Target, an ODP domain-containing protein from Nitrososphaeria: MSTGRRKFKFIMTPHVHHWDSMMIFEETTKSLFTSDLFIQPGDNKPVSSDDLSESMVKLYQAVGIFASEQPVRQTVQRLARLKPEMVYPMHGSCFDSSMFPKYEDALMKNQFAFTNMLLGQKLEVS

Starting design, an 89-residue minibinder: GMNIDVEVIVFEENGITVYRITVKLIVNGKPAEITFEVWKENGKPYYKVLKLTDLFEKIEGAEYSKDEKYPEVTVTFIPKDGYEFEVIQ

The predicted pose of the binder on its target:
């Protein structure tokens, strides 16, 4: 019997940020790989208990990779139901389940999408 | 550090949405790759393996979740005897 077998859940996350985006949940360790979701700038520690949610939101506001907040917010709520024990974004620090609510709250409460700029609306930088 | 990377190509064939998924990960310190396709026909899930690095015995099952708007696909990766995933650090 193989001791290394692992069950992977591939989660379709359309418009977070690509229309065909996908994330991975590994069911044994409850590890969530979120690609461009939850990324933060800088050379932070590989795993951090620091609240980097403000840095994350500022990065999204500056780079503008999300067309709309609603698909992101819906996706975060779907991911919360998996009860991940660790989250591994593509860039920045990984964080555990105790920190997940802080990153979720930041995405639920802040504006970071540039939908109006895609339609010729004025971009406001704060 | 250890990484897992996923790429997906979504296409339609005869009115059926097909997900072609490539996963790159580390098994016993070595890079490994799996490419497979998953789809549904008449509510029933199917899969086909396109590429499987020599470190794997097989993959099992492709099961869609009940969430029809945002489907989740669960697949079991089975390495050869004596190999273990190093996906999570």
């Amino acid at each position: 019997m193989s001791t290394g077998r692992r069950k992977f859940k591939f989660i379709m996350t359309p418009h977070v940020h690509h229309w065909d985006s996908m994330m991975i949940f590994e069911e044994t360790t409850k590890s969530l790989f979120t690609s461009d979701l939850f990324i933060q700038p800088g050379d932070n520690k590989p795993v951090s208990s620091d609240d980097l949610s403000e840095s994350m939101v500022k990065l999204y506001q500056a780079v503008g990779i999300f067309a709309s907040e609603q698909p992101v917010r819906q996706t975060v709520q779907r991911l919360a139901r998996l009860k991940p024990e660790m989250v591994y974004p593509m860039h920045g620090s990984c964080f555990d389940s105790s920190m997940f609510p802080k990153y979720e709250d930041a995405l639920m409460k802040n504006q970071f999408a540039f939908t109006n700029m895609l339609l010729g609306q004025k971009l406001e930088v704060s | 550090g250890m990484n897992i990377d996923v790429e997906v190509i979504v296409f339609e064939e005869n009115g059926i949405t097909v997900y072609r998924i490539t996963v790159k990960l580390i098994v016993n310190g070595k890079p490994a790759e799996i490419t497979f396709e998953v789809w549904k026909e008449n509510g029933k899930p199917y899969y086909k393996v396109l590429k499987l690095t020599d470190l794997f015995e097989k993959i099992e099952g492709a099961e869609y979740s009940k969430d029809e708007k945002y489907p989740e696909v669960t697949v079991t990766f089975i390495p050869k005897d004596g190999y273990e995933f190093e996906v999570i650090q």

The site centres on the target strand running from Arg5 to Met12. The binder's sixth strand pairs with it through backbone hydrogen bonds, and the binder's sheet covers a nonpolar patch formed by target Phe8, Phe10, Met22, Ile24 and Phe33. Target Trp19, Asp20 and Arg78 lie around the rim. All structures and binding changes here are computed, not measured.

## Step 1: positions 3, 70 and 87

The edits are p.Asn3Pro, p.Tyr70Asn and p.Val87Pro. Binder Tyr70 lies against target Pro14 and Arg78 and hydrogen-bonds to Gln74. Val87 grazes target Phe33, and Asn3 has no lasting contact.

If these edits are applied, predicted binding goes down. The variant has no reliable docked arrangement. Proline restricts the backbone and Asn removes a ring, but the effects cannot be separated here.

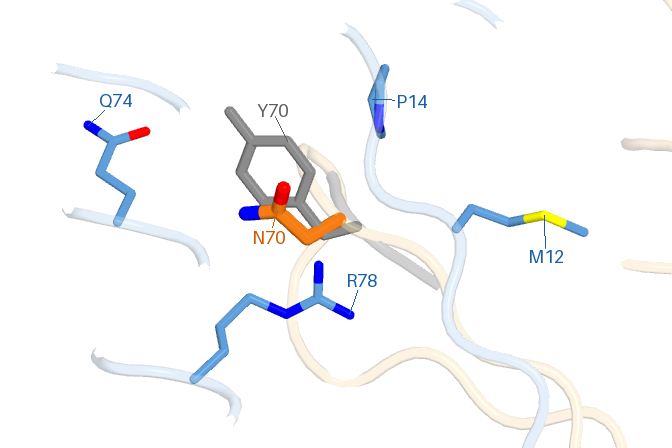
p.Tyr70Asn near target Met12, Pro14, Gln74 and Arg78, with the old side chain gray, the new one orange and target residues blue. In every panel, a dashed line is a polar contact in that particular model; the text counts only contacts that most of the models share.

## Step 2: positions 4, 23 and 85

This step combines p.Ile4Met, p.Val23Leu and p.Phe85Leu. Binder Ile4 touches target Phe8, Ile24 and Phe33, Val23 touches Phe10, and Phe85 touches Gly4, Arg6 and Phe8.

Basically, the combination pushes modelled binding downward. No convincing complex forms. All three residues stay nonpolar, which suggests that shape matters as well as hydrophobicity.

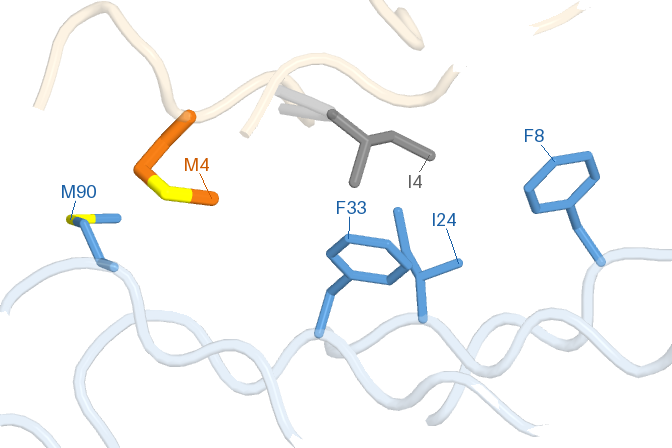
p.Ile4Met, overlaid on the earlier pose, with target Phe8, Ile24, Phe33 and Met90.

## Step 3: positions 74, 75 and 79

p.Thr74Phe, p.Val75Asp and p.Pro79Gln all fall in the pairing strand. Binder Thr74 rests on target Lys7 and Pro79 on Gly4, while Val75 pairs with Phe8 and touches Phe10.

On this prediction, the edits would make binding weaker. The binder's placement becomes uncertain. A charge facing the aromatic patch is a plausible cause, though Asp75 is not tested alone.

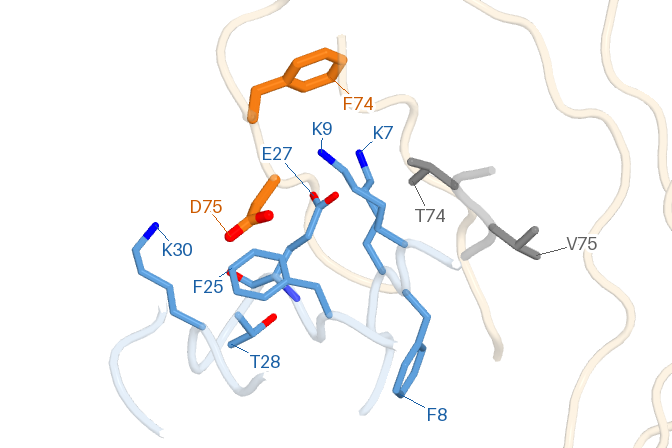
p.Val75Asp and p.Thr74Phe, overlaid on the earlier pose, near target Lys7, Phe8, Lys9, Phe25 and Glu27.

## Step 4: position 10

p.Val10Glu changes a first-strand binder residue that leans on target Trp19.

The edit probably impairs binding, according to the model, which finds no dependable pose. Glu likely loses nonpolar contact with the indole and brings a negative charge close to target Asp20.

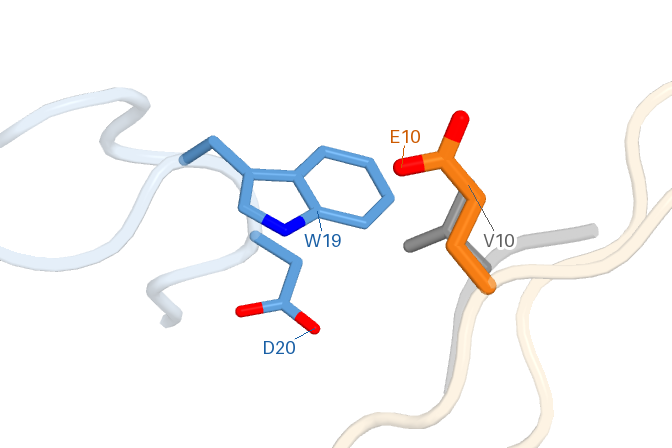
p.Val10Glu, overlaid on the earlier pose, with target Trp19 and Asp20.

## Step 5: position 21

p.Ile21Val shortens a second-strand binder residue that sits on target Phe10 and Met22.

The predicted effect of p.Ile21Val in the binder is to weaken binding to the target. Docking becomes unreliable. Only a methyl group is lost, so Ile seems to fill this space closely.

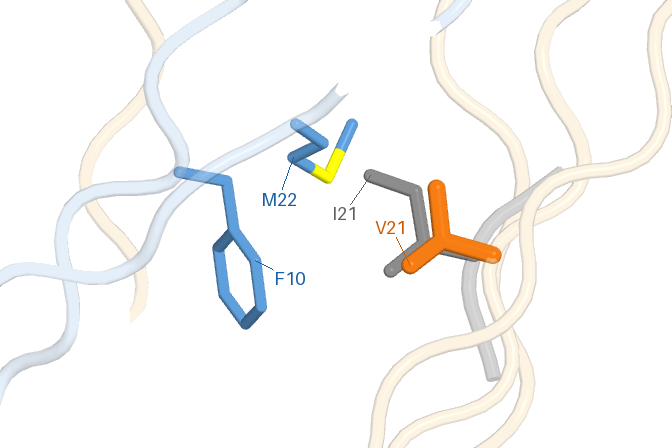
p.Ile21Val, overlaid on the earlier pose, with target Phe10 and Met22.

## Step 6: positions 21 and 81

p.Ile21Asn comes with p.Asp81Glu. Binder Ile21 covers target Phe10 and Met22, whereas the loop residue Asp81 makes no regular contact.

With the best design so far, still the starting one, as the baseline, the pair lowers predicted affinity. No clear binding mode emerges. A polar amide on the nonpolar patch is the likelier cause.

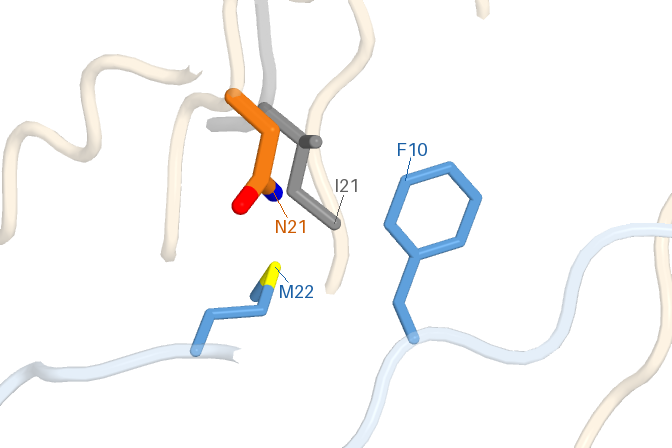
p.Ile21Asn, overlaid on the earlier pose, beside target Phe10 and Met22.

## Step 7: position 79

p.Pro79Leu sits at the end of the binder's pairing strand, where the proline touches target Gly4.

If this edit is applied, predicted binding goes up sharply, and the edit is carried forward. Leu79 keeps the contact and adds a backbone hydrogen bond to Gly4. Unlike proline, leucine has a backbone NH to donate, which probably extends the strand pairing. Nearby, binder Phe85 gains target Arg5 and leaves Phe8.

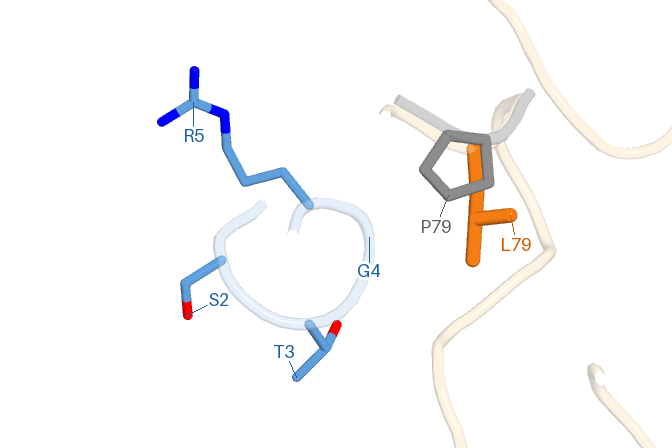
p.Pro79Leu with target Ser2, Thr3, Gly4 and Arg5.

## Step 8: positions 10 and 73

The edits are p.Val10Ile and p.Val73Ile. Binder Val10 now touches target Trp19 and Asp20, and Val73 pairs with the backbone of Phe10.

Basically, the two push computed binding upward, and both are kept. Ile10 reaches target Met12 and Trp19, and Ile73 holds the backbone pairing. Slightly larger, strand-favoring side chains may fill the interface better, but neither edit can be credited alone.

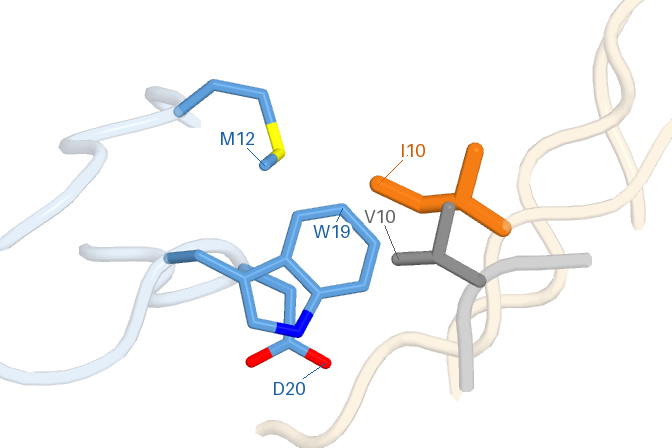
p.Val10Ile with target Met12, Trp19 and Asp20.

## Step 9: position 79

p.Leu79Asn replaces the binder leucine that touches and hydrogen-bonds to target Gly4.

On this prediction, the edit would make binding weaker. Asn79 keeps both interactions, so the contacts do not explain the drop. Leucine's nonpolar surface or greater strand preference may contribute beyond the backbone bond.

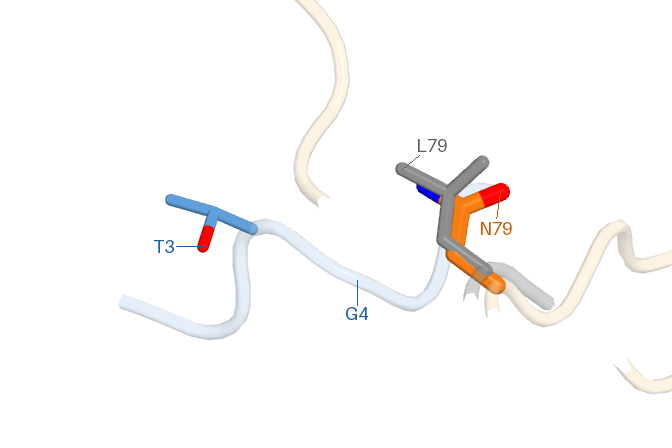
p.Leu79Asn with target Thr3 and Gly4.

## Step 10: positions 8 and 75

This step pairs p.Val8Pro with p.Val75Phe. Binder Val8 touches target Asp20 and Met22, and Val75 pairs with the backbone of Phe8.

The pair probably makes little difference to modelled binding, and it is not kept. Pro8 retains only Met22, while Phe75 preserves the pairing. Both may be tolerated, or one may offset the other.

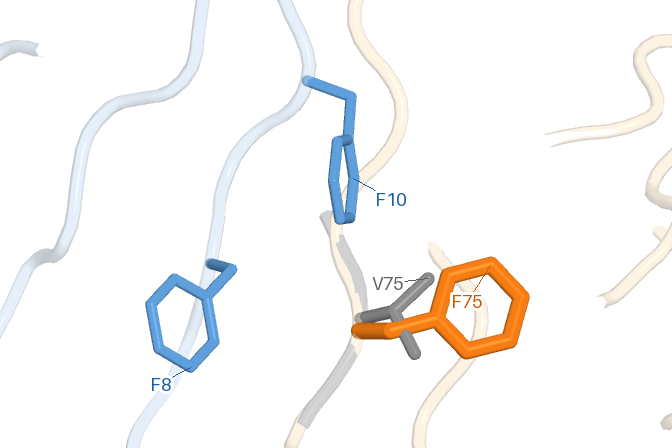
p.Val75Phe with target Phe8 and Phe10.

## Step 11: position 74

p.Thr74Trp enlarges a pairing-strand residue of the binder that rests on target Lys7.

The computed effect of p.Thr74Trp is to weaken binding to the target. Trp74 spreads over target Lys7, Phe8, Lys9, Phe25 and Glu27, and binder Glu63 gains a salt bridge to Lys7. The wider contact does not help, perhaps because the ring crowds charged groups that prefer water.

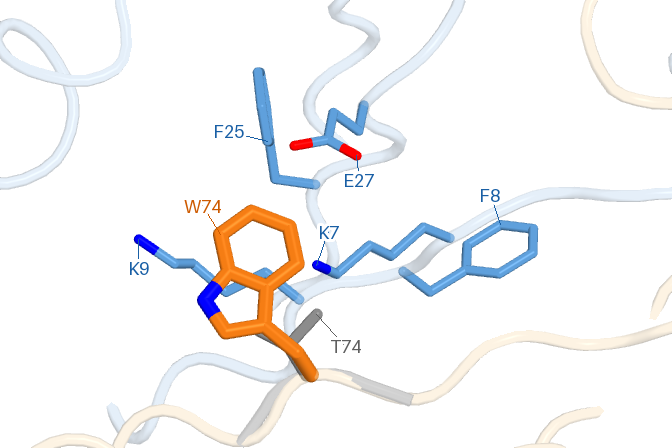
p.Thr74Trp with target Lys7, Phe8, Lys9, Phe25 and Glu27.

## Step 12: position 70

p.Tyr70Asn now appears alone. The binder's loop tyrosine lies against target Pro14 and Arg78.

With the best design so far as the baseline, the edit keeps predicted affinity about level, and Tyr70 stays. Asn70 still touches Pro14 and makes a hydrogen bond to Arg78 involving the backbone, which may compensate for the ring. That points toward the prolines in step 1, although the background has since changed.

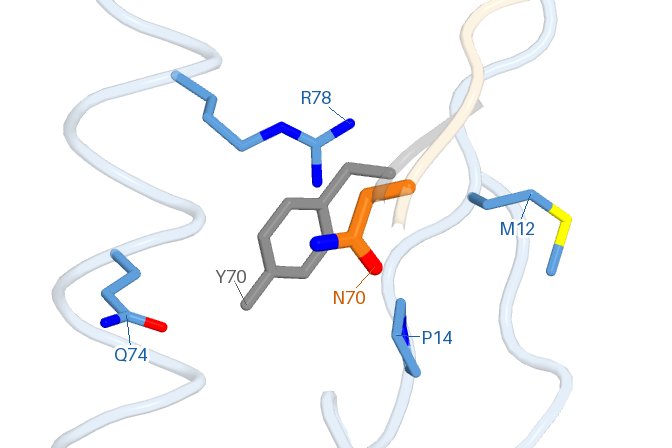
p.Tyr70Asn with target Met12, Pro14, Gln74 and Arg78.

## Step 13: positions 73 and 84

The edits are p.Ile73Tyr and p.Glu84Arg. Binder Ile73 pairs with target Phe10, and Glu84, in a loop, touches and hydrogen-bonds to target Thr3.

If both are applied, binding is expected to go down. Tyr73 keeps the pairing, while Arg84 touches Thr3 without the hydrogen bond. That loss, a positive charge near an arginine-rich target segment, or the bulk of Tyr could be responsible.

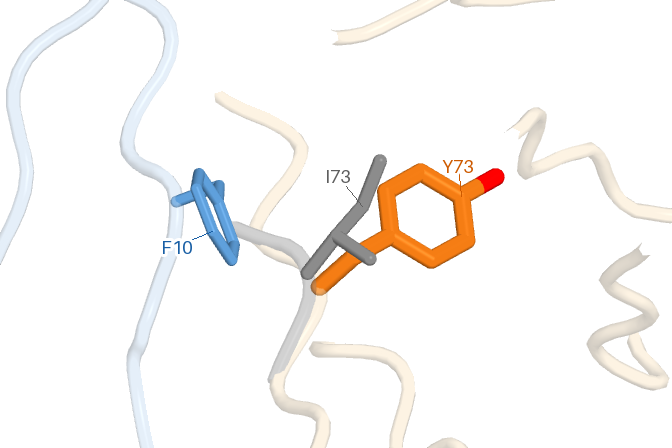
p.Ile73Tyr with target Phe10.

## Step 14: positions 73 and 77

p.Ile73Glu comes with p.Phe77Met. Binder Ile73 pairs with target Phe10, while Phe77 pairs with Arg6 and lies on Phe8 and Phe10.

Basically, these edits push predicted binding steeply downward. The model no longer settles on a complex. Adding a charge and removing a ring on the same strand face probably disrupts the nonpolar core, in unknown shares.

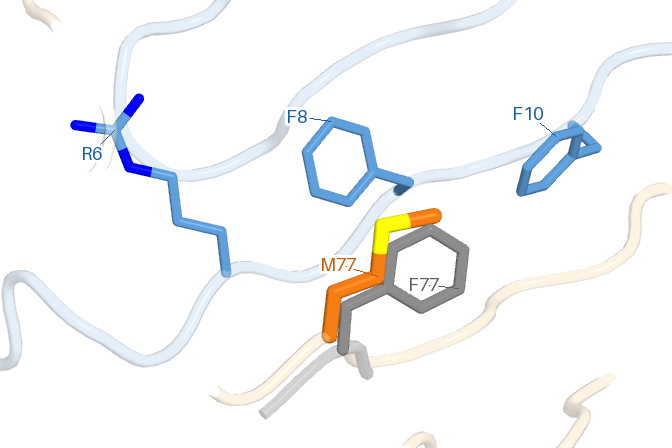
p.Phe77Met with target Arg6, Phe8 and Phe10.

## Step 15: positions 21 and 75

This step combines p.Ile21Trp and p.Val75Trp. Binder Ile21 sits on target Phe10 and Met22, and Val75 pairs with Phe8.

On this prediction, the pair would make binding much weaker. Both tryptophans touch Phe10 and the earlier contacts at these positions survive, but binder Val8 loses target Asp20. Two large rings may overfill the space around Phe10.

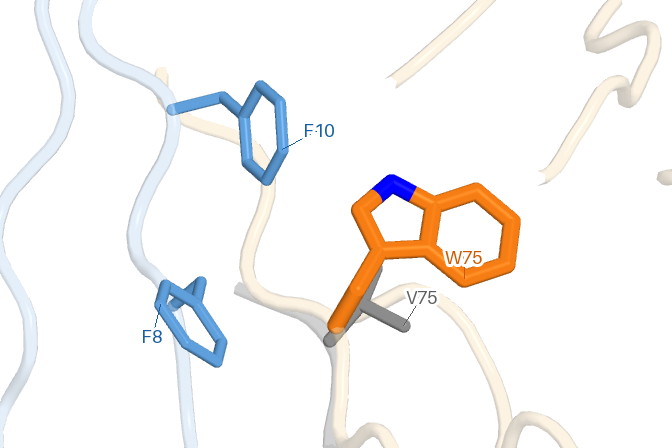
p.Val75Trp with target Phe8 and Phe10.

## Step 16: position 88

p.Ile88Ala trims a residue in the binder's tail that has no consistent target contact at this stage.

The edit probably makes no real difference to computed binding, and Ile88 stays. Ala88 touches target Tyr88, but this peripheral contact seems to count for little.

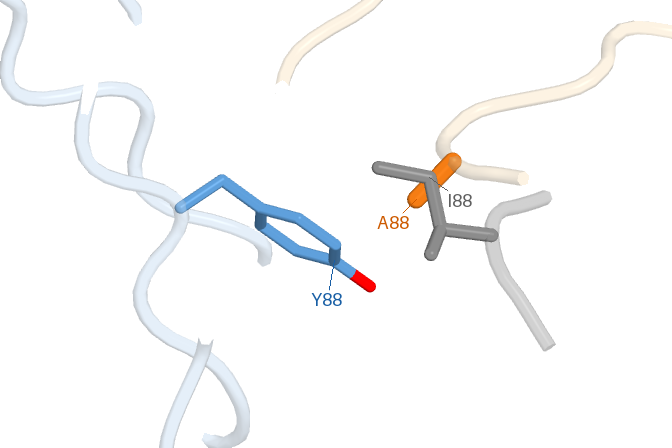
p.Ile88Ala with target Tyr88.

## Step 17: positions 4 and 23

The edits are p.Ile4Met and p.Val23Ile. Binder Ile4 touches target Ile24 and Phe33, and Val23 touches Phe10.

The modelled effect of the pair is to weaken binding greatly. Met4 adds target Phe8 and Ile23 keeps Phe10, but binder Val6 loses Phe10 and Val8 loses Asp20. The longer side chains may shift the sheet out of its fit, consistent with step 2.

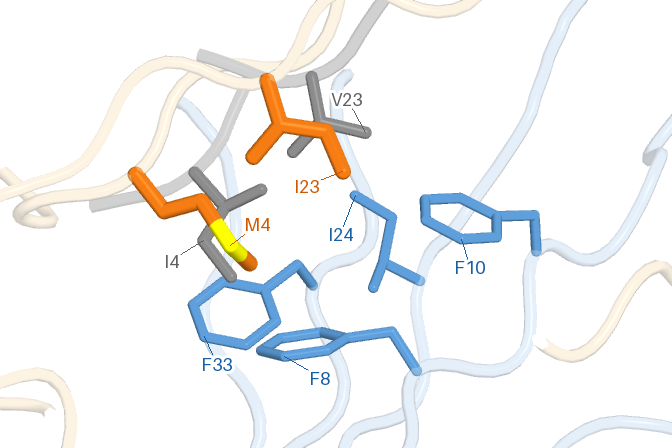
p.Ile4Met and p.Val23Ile with target Phe8, Phe10, Ile24 and Phe33.

## Step 18: positions 6, 47 and 62

The edits are p.Val6Ala, p.Tyr47His and p.Ala62Val. Binder Val6 touches target Phe10, Met22 and Ile24, while Tyr47 and Ala62 have no lasting target contact.

With the best design so far as the baseline, the set raises predicted affinity, and all three are kept. Ala6 touches only Ile24, and His47 and Val62 stay off the target. Binder Ile10 gains target Asp20, Val75 gains Phe10 and Ile88 gains Thr29, while Phe85 loses Phe8. A smaller residue 6 may let the sheet settle, though the other edits could act through the fold.

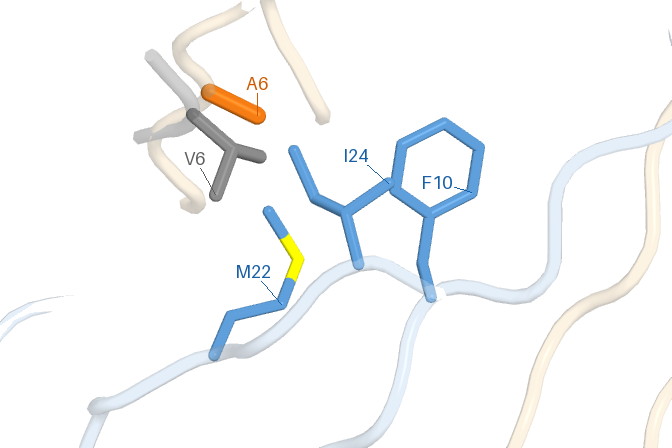
p.Val6Ala with target Phe10, Met22 and Ile24.

## Step 19: positions 7, 21 and 70

This step combines p.Glu7Thr, p.Ile21Val and p.Tyr70Leu. Binder Glu7 grazes target Met22, Ile21 covers Phe10 and Met22, and Tyr70 touches Pro14 and Arg78 and hydrogen-bonds to Gln74.

If these edits are applied, predicted binding goes down. Thr7 only brushes target Asp20 and Met22, Val21 loses Phe10, and Leu70 loses the Gln74 bond. Binder Pro71 also stops pairing with target Met12. Step 5 makes Val21 a likely contributor.

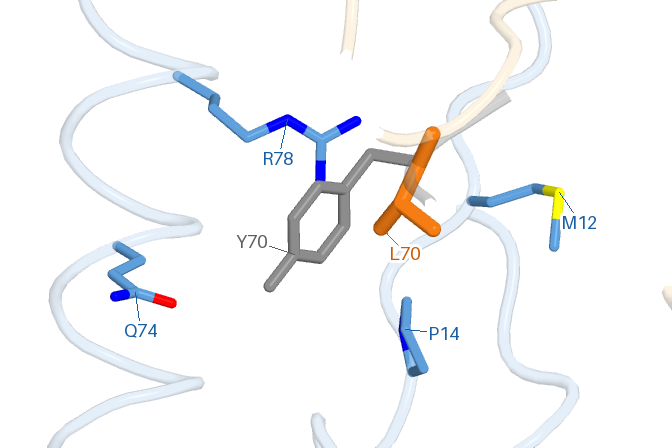
p.Tyr70Leu with target Met12, Pro14, Gln74 and Arg78.

## The resulting design

The best design overall comes from step 18 and carries p.Val6Ala, p.Val10Ile, p.Tyr47His, p.Ala62Val, p.Val73Ile and p.Pro79Leu. It is predicted to bind far better than the start, with a confidently modelled interface.

Final sequence: GMNIDAEVIIFEENGITVYRITVKLIVNGKPAEITFEVWKENGKPYHKVLKLTDLFEKIEGVEYSKDEKYPEITVTFILKDGYEFEVIQ

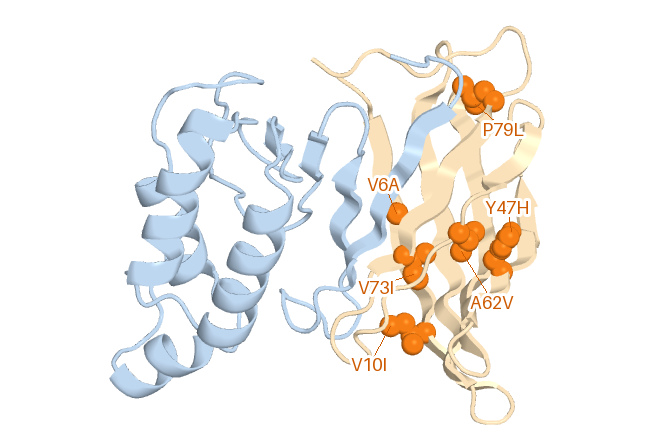
The final complex, with the target pale blue, the binder pale orange and side chains that differ from the start as orange spheres.

## What this target wants

The predictions favor a long strand pairing, with binder residues 71, 73, 75, 77 and 79 bonded to the backbone of target Met12, Phe10, Phe8, Arg6 and Gly4. Position 79 does best with Leu, which offers both a backbone NH and a nonpolar side chain.

Over target Phe8, Phe10, Met22 and Ile24, they favor closely fitted nonpolar residues: binder Ile4, Ile21, Val23, Val75 and Phe77, with Ala6 and Ile73 arriving in favorable combinations. Position 10 suits Val or Ile against target Trp19. At the rim, binder Glu60 forms a salt bridge with target Arg5, and Glu72 with Lys9 and Arg78, though neither glutamate is tested. Positions 70 and 88 tolerate some change.

The predictions disfavor Glu at 10, Val at 21 and Trp at 74. Combinations that put charged or polar groups on the nonpolar face, or add bulk at 4 and 23 or at 21 and 75, also fare poorly. Fit appears to matter more than the extent of contact.